# Reading a Minibinder Interface on a Phage Tail Terminator Protein

The target was the phage tail terminator protein from an uncultured *Lamprocystis* species, or possibly one domain of it. Proteins of this family cap the end of a phage's tail tube.

Target sequence: MTATPLREHWWGCAAALEDRIRTLLPAGWRVTQSKDLAGILDQAQQVDTVHLVPLGTAVVQSNARGAISTMTQRWGLVFAVAAAGDLTGARQRDRAGPVIPTVLTGLMGWSPQAGWGPLSLAAAPGADVATESFAYYPFAFEVTAVLTA

The binder was a 92-residue helical minibinder.

Starting design: SKKKAEKLAKIYIKRAKKRGLDGLGYGSISNDDHKFFLQIFIELIDEDLSSDEILEIFKGLFKALKVSSDDRDKLLNILAETLNRYEEEERR

Predicted starting complex, target first:
Amino acid sequence: MTATPLREHWWGCAAALEDRIRTLLPAGWRVTQSKDLAGILDQAQQVDTVHLVPLGTAVVQSNARGAISTMTQRWGLVFAVAAAGDLTGARQRDRAGPVIPTVLTGLMGWSPQAGWGPLSLAAAPGADVATESFAYYPFAFEVTAVLTA
Amino acid sequence: SKKKAEKLAKIYIKRAKKRGLDGLGYGSISNDDHKFFLQIFIELIDEDLSSDEILEIFKGLFKALKVSSDDRDKLLNILAETLNRYEEEERR
Repeated sequence: MTATPLREHWWGCAAALEDRIRTLLPAGWRVTQSKDLAGILDQAQQVDTVHLVPLGTAVVQSNARGAISTMTQRWGLVFAVAAAGDLTGARQRDRAGPVIPTVLTGLMGWSPQAGWGPLSLAAAPGADVATESFAYYPFAFEVTAVLTA
Repeated sequence: SKKKAEKLAKIYIKRAKKRGLDGLGYGSISNDDHKFFLQIFIELIDEDLSSDEILEIFKGLFKALKVSSDDRDKLLNILAETLNRYEEEERR
């Protein structure tokens, strides 16, 4: 899956991100896109899933005439695992523990191409969340692209 | 303007080395490196240089910093496409 340049599709890297994550995930795990972090909590009950969530876009720098801007776009990756019956959280962490670094290191420094630069880890969008049924481990990446008028 | 481009190339090579980008050893550039190069690009757009002069500055910069050929080609493609579109906008 190849990316689409930012000026052609604001979230033009999403399909490439999803495809890359899918290739990094072990058997039995899936990746899906979610509209926002709150929407993940409302979704039923998908274990062993990475949620890819757009977290916004910001201008880094514009030239003096405003014709060219560098942009950063943040993407959330939220790992979801089953929590039922896991009193200490040890099973949740054992399930997610090897998957998280595999996916994160496979994305660090990787470029979706089509004008998108390499990904870097950014501040997570929130703290770990546990319900009685699910645990969620949130991370974020930042990617840079150039927008021309 | 060739002399202006050569002077600026030397300035930006020095700034990159001061930021610790000397001796990348043909390793991959980081996102911070990518942002630094785009910062230079934005500054050069405002220097009233031709597209060819800007690209030559970057070619010299990548050579001096030993940027891998893969990263160099990817960045130069981004810059060239951006410059082509910028020139089209200027003509309108």

No one has measured how tightly any of these designs bind; the structures and the outcomes alike are computed predictions.

In the modelled complex, the starting design laid two of its helices, the second and the fourth, against the target. Helix 2 held the middle of the interface. The binder's L38, I42 and I45 formed a nonpolar stripe over the target's strand residues I68, T70 and V146, with I42 and I45 also reaching N63. Polar residues flanked that stripe: N31 hydrogen-bonded to the target's S120, K35 formed a salt bridge with E142, and D46 hydrogen-bonded to N63 and to the backbone of A64. H34 rested against G117, P118 and T144.

Helix 4 covered the other side. Its I78 met the target's G115, T82 met I68, and Y86 lay over A67 and I68 while hydrogen-bonding to R65. E90 paired with R65, E89 sat against A149, and R85 lay against T148 and R7, the latter carrying the same positive charge. This was the first "best design so far", and each candidate was compared with whichever design held that place at the time.

## Candidate 1: S30I

The first mutation was S to I at position 30, in the loop just before helix 2. The serine made only slight contact with the target's P118.

Relative to the best design so far, S30I probably binds far worse. The model did not settle on a reliable docked arrangement, so the isoleucine's contacts cannot be read. Isoleucine is bulkier than serine and nonpolar, and this loop may not tolerate that change. The starting design stayed in place.

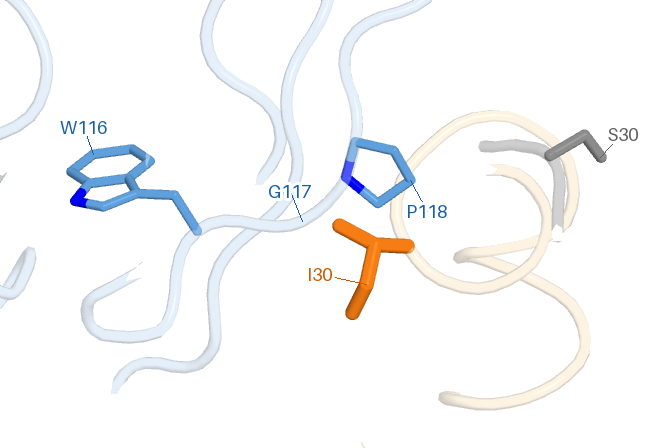
Close-up of S30I, with the variant laid onto the earlier design's pose: old side chain gray, new one orange, and target residues W116, G117 and P118 blue. Dashes in these pictures mark polar contacts in a single prediction; the text goes by what most predictions agree on, which may be fewer bonds.

## Candidate 2: Q39Y with Y86F

Two mutations came together here: Q to Y at position 39 in helix 2, and Y to F at position 86 in helix 4. Q39 only grazed the target's Q61. Y86 hydrogen-bonded to R65 and lay over A67 and I68.

In the double variant, recognition of the target was predicted to be intact, at about the same level as before. Y39 now rested on the target's V60 and Q61, while F86 kept A67 and I68 but lost the hydrogen bond to R65. Perhaps that bond was worth little, or perhaps the new tyrosine made up for it; the pair cannot tell us which. Neither mutation was carried forward.

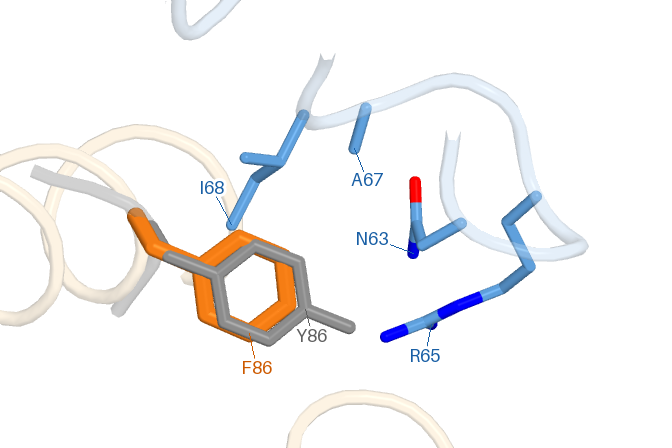
Close-up of Y86F, with target residues N63, R65, A67 and I68.

## Candidate 3: Y86W

Position 86 came up again, this time alone, with Y to W. The starting tyrosine was still there, with its hydrogen bond to the target's R65 and its contacts with A67 and I68.

Scoring Y86W suggested unchanged binding to the target. The tryptophan stayed against I68 but gave up both the R65 hydrogen bond and the A67 contact. A large aromatic side chain over I68 was common to all three residues seen here, and may be what this position mainly needs. The best design so far kept its tyrosine.

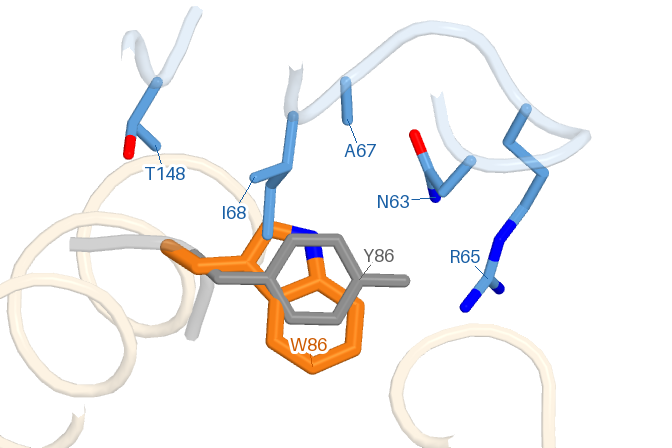
Close-up of Y86W, with target residues N63, R65, A67, I68 and T148.

## Candidate 4: D46Y

Next was D to Y at position 46, toward the end of helix 2. The aspartate hydrogen-bonded to the target's N63 and to the backbone of A64, and lay against both residues.

By the model's reckoning, the D46Y variant is a far weaker binder than the best design so far. No dependable pose emerged, so we have no new contacts to discuss. Tyrosine is much larger and lacks aspartate's negative charge, so it probably could not replace that compact set of polar contacts. D46 was retained.

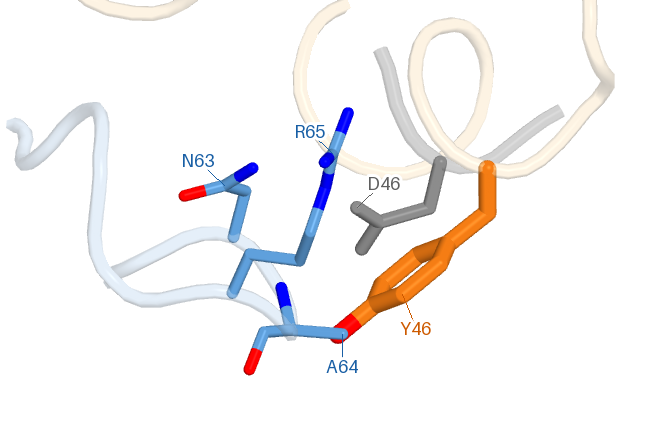
Close-up of D46Y, with the variant laid onto the earlier design's pose and target residues N63, A64 and R65.

## Candidate 5: I42L with E89Y

This candidate paired I to L at position 42 in helix 2 with E to Y at position 89 in helix 4. I42 sat in the nonpolar stripe, touching the target's Q61, N63, I68 and T70. E89 lay against A149.

Together, I42L and E89Y were predicted to render the binder more potent at binding the target. L42 touched Q61, S62 and I68, giving up N63 and T70, while Y89 kept A149 and added A67. A tyrosine offers more nonpolar surface to two alanines than a charged glutamate does, which may have helped. Still, the gain belongs to the pair, not to either mutation alone. Both were carried forward in the new best design so far.

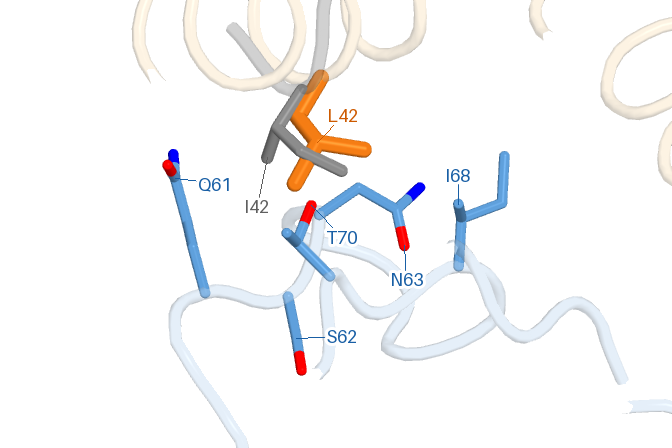
Close-up of I42L, with target residues Q61, S62, N63, I68 and T70.

## Candidate 6: D46I

Position 46 returned with D to I, on the updated background. The aspartate still held its hydrogen bonds to the target's N63 and the backbone of A64.

Relative to the best design so far, D46I probably binds far worse. Again the model gave no trustworthy pose. Isoleucine is smaller than tyrosine but has no polar group on its side chain, so the likely common thread is the loss of the aspartate's hydrogen bonds. D46 stayed.

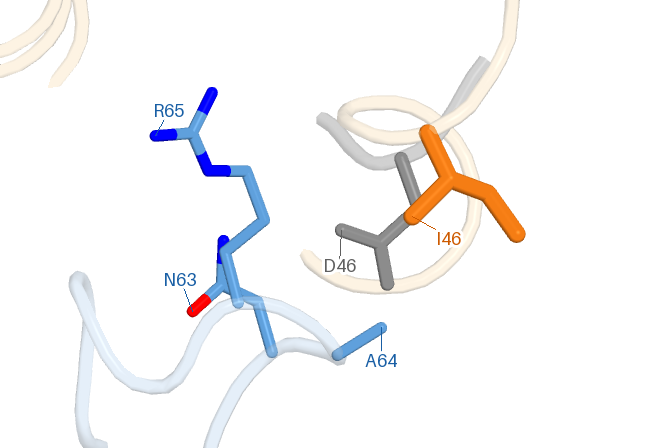
Close-up of D46I, with target residues N63, A64 and R65.

## Candidate 7: K17R

The mutation K to R at position 17 fell in helix 1, away from the interface. The lysine had no lasting contact with the target.

In the K17R variant, recognition of the target was predicted to be intact, about equal to before. The arginine made no lasting contact either. One positively charged residue had replaced another out of the target's reach, so little change was to be expected. The lysine was kept.

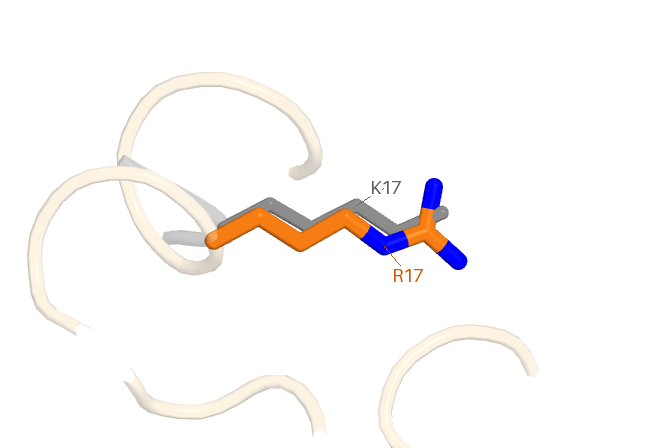
Close-up of K17R, where no target residue is close enough to be drawn.

## Candidate 8: L38V with R85K

Here L to V at position 38, in the middle of helix 2, was combined with R to K at position 85 in helix 4. L38 lay against the target's T70 and V146. R85 touched T148 and R7, despite sharing R7's positive charge.

Scoring L38V with R85K suggested far poorer binding to the target. No pose was reliable enough to show where either new side chain went. Valine is smaller than leucine and may have left the nonpolar stripe underfilled, while lysine at least preserved the charge at 85. That is only a suspicion, since the two mutations were not separated. Neither was carried forward.

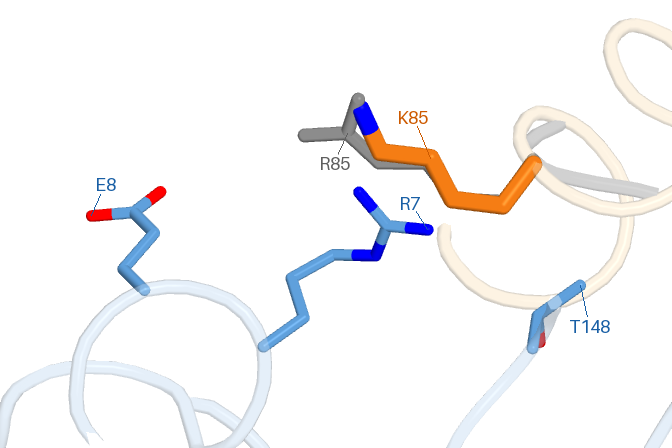
Close-up of R85K, with target residues R7, E8 and T148.

## Candidate 9: R15E with L42I

This candidate joined R to E at position 15, in helix 1, with L to I at position 42, which restored the starting residue there. R15 had no lasting contact with the target. L42 touched Q61, S62 and I68.

By the model's reckoning, this double variant is a weaker binder than the best design so far. E15 touched nothing on the target, and I42 went back to Q61, N63, I68 and T70. Isoleucine therefore made more contacts in the less favored design, so counting neighbors does not explain the result. Leucine may simply fit better, though the charge reversal at 15 could also have contributed. L42 and R15 were kept.

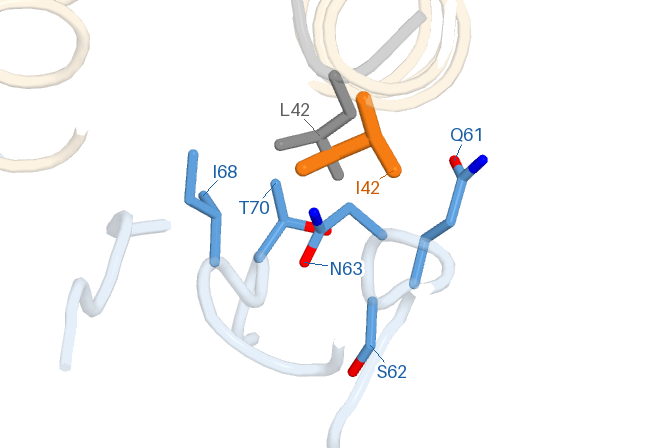
Close-up of L42I, with target residues Q61, S62, N63, I68 and T70.

## Candidate 10: H34F

At position 34, in the first half of helix 2, H was changed to F. The histidine lay against the target's G117, P118 and T144.

H34F was predicted to render the binder far more potent at binding the target. The phenylalanine touched the same three residues, so the contacts alone do not account for the size of the effect. A likely reason is that phenylalanine keeps an aromatic ring but is more hydrophobic than histidine, which suits a surface containing proline and glycine. F34 joined L42 and Y89 in the new best design so far.

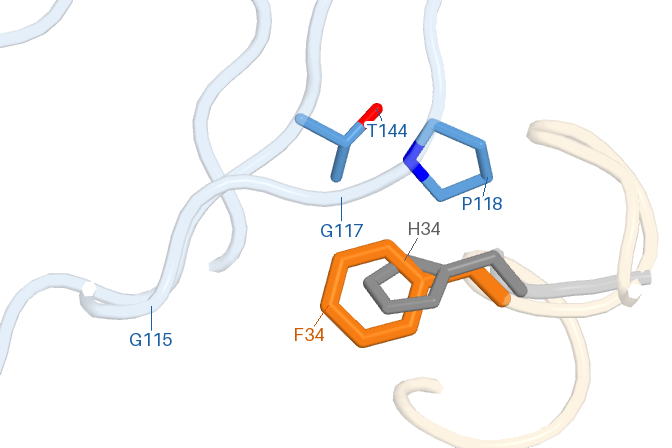
Close-up of H34F, with target residues G115, G117, P118 and T144.

## Candidate 11: L38I

Position 38 was now tested alone, with L to I. In the current design, L38 rested on the target's V146.

Relative to the best design so far, L38I probably binds far worse. The isoleucine touched both T70 and V146, and the binder's R92 gained a hydrogen bond to the backbone of A149, while D46 lost its packing against N63. That balance does not explain so large a drop. Isoleucine has the same number of carbons as leucine but a different shape, so the position may be sensitive to shape. L38 remained.

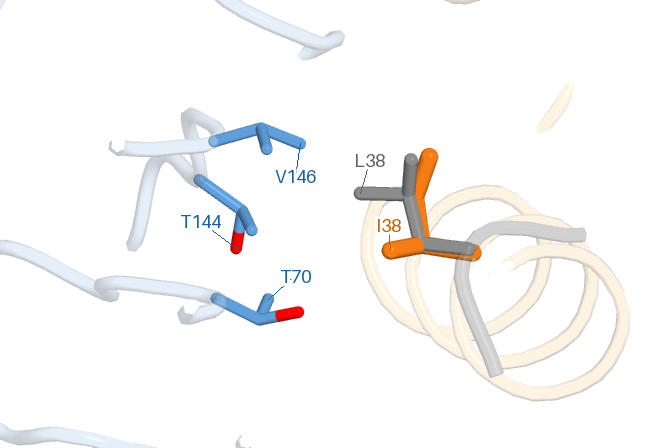
Close-up of L38I, with target residues T70, T144 and V146.

## Candidate 12: R85V

Position 85 also got a solo test, R to V. The arginine lay against the target's T148 and R7, with two like charges close together.

In the R85V variant, recognition of the target was predicted to be intact, about the same as before. Valine still touched R7 and T148. Removing the like-charge pairing may have balanced the loss of a longer side chain. The arginine stayed in the best design so far.

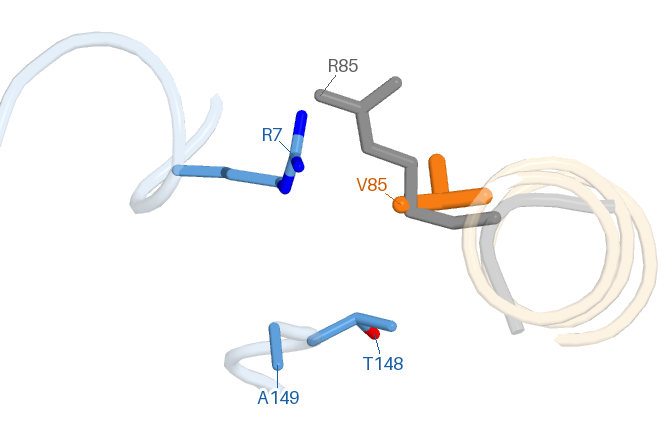
Close-up of R85V, with target residues R7, T148 and A149.

## Candidate 13: D46V with K74N

This pair put D to V at position 46 and K to N at position 74, in helix 4. D46 held its hydrogen bonds to the target's N63 and the backbone of A64, while K74 only skimmed Q113.

Scoring D46V with K74N suggested poorer binding to the target. V46 kept only faint contact with N63 and A64. N74, by contrast, lay against Q113 and hydrogen-bonded to the backbone of G115 and W116. Those new bonds evidently did not rescue the pair, and the lost aspartate is the likelier cause, given the earlier results at 46. Both original residues were retained.

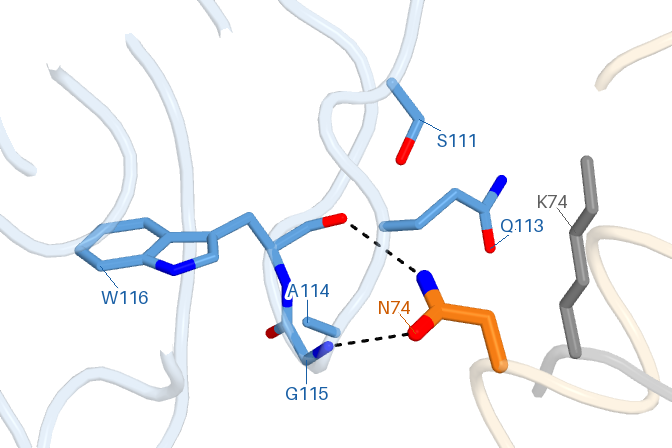
Close-up of K74N, with target residues S111, Q113, A114, G115 and W116.

## Candidate 14: N31M with R85F

Here N to M at position 31, at the start of helix 2, came with R to F at position 85. In the current design, N31 hydrogen-bonded to the target's S120, E142 and T144. R85 again lay against R7 and T148.

By the model's reckoning, this double variant is a weaker binder than the best design so far. M31 touched S120 and E142 but made no hydrogen bonds, and the neighboring K35 lost its salt bridge with E142. F85 kept R7 and T148. Losing polar partners around 31 is the likelier reason, though phenylalanine at 85 was never tested alone. Neither mutation was carried forward.

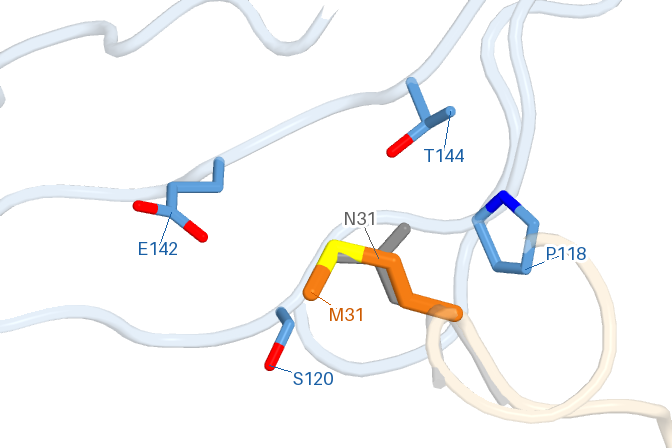
Close-up of N31M, with target residues P118, S120, E142 and T144.

## Candidate 15: E90L

At position 90, near the end of helix 4, E was changed to L. The glutamate formed a salt bridge with the target's R65.

E90L was predicted to render the binder more potent at binding the target. L90 now lay against R65 without the charge pairing, and the binder's Y86 gained both a hydrogen bond to R65 and packing against it. Leucine's nonpolar contact, with Y86 taking over the polar role, may have outweighed the lost salt bridge. L90 was carried forward.

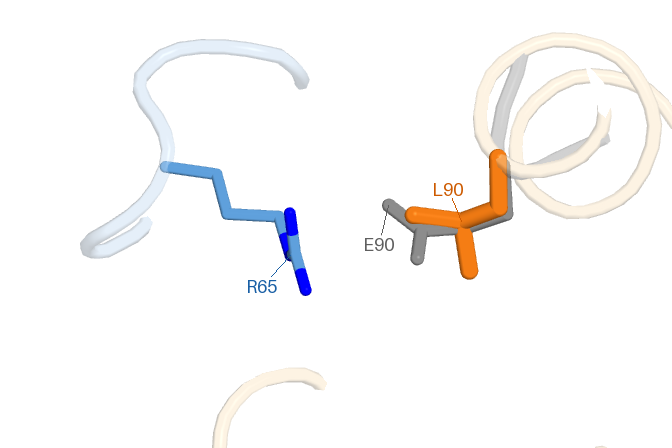
Close-up of E90L, with target residue R65.

## The overall best design

The overall best design was the one that came out of E90L. It carried I42L, E89Y, H34F and E90L, and was predicted to bind far better than the starting design.

Final design: SKKKAEKLAKIYIKRAKKRGLDGLGYGSISNDDFKFFLQIFLELIDEDLSSDEILEIFKGLFKALKVSSDDRDKLLNILAETLNRYEEYLRR

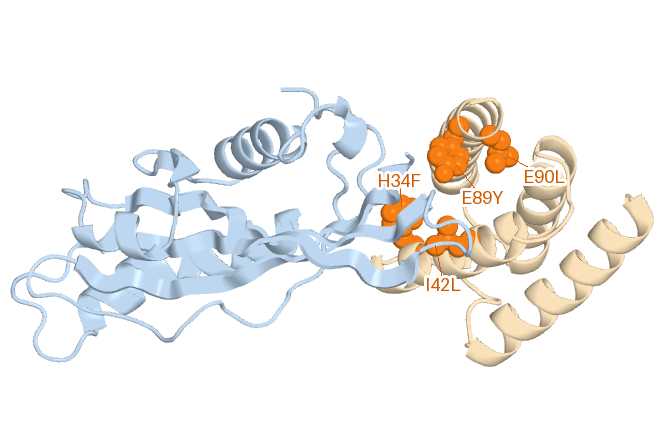
The whole final complex, with the target pale blue, the binder pale orange, and the side chains that differ from the start shown as orange spheres.

## What this target wants from a binder

The predictions favor a nonpolar stripe along helix 2 with polar residues at its edges. Position 34 wants a hydrophobic aromatic residue against the target's G117 and P118, and phenylalanine was clearly preferred to histidine. Position 38 wants leucine: isoleucine alone was much worse, and valine fared badly in a pair. Leucine also looks preferable at 42, though both tests there included a second mutation.

Position 46 wants aspartate, to hydrogen-bond with N63 and the backbone of A64. Tyrosine and isoleucine each failed there alone, and valine did so in company. Asparagine at 31 and lysine at 35 appear to serve the polar patch around S120 and E142, although N31 was tested only in a pair and K35 not at all.

On helix 4, position 86 accepts tyrosine or tryptophan, and probably phenylalanine. Leucine suits 90, beside R65, and tyrosine at 89 is promising but was not isolated. Position 85 is forgiving, at least toward valine.

The predictions advise against placing isoleucine in the loop at 30, removing the aspartate at 46, or reshaping the leucine at 38. They also caution against judging a mutation by its contacts alone: the largest gain kept the same neighbors, and some losing candidates gained new ones.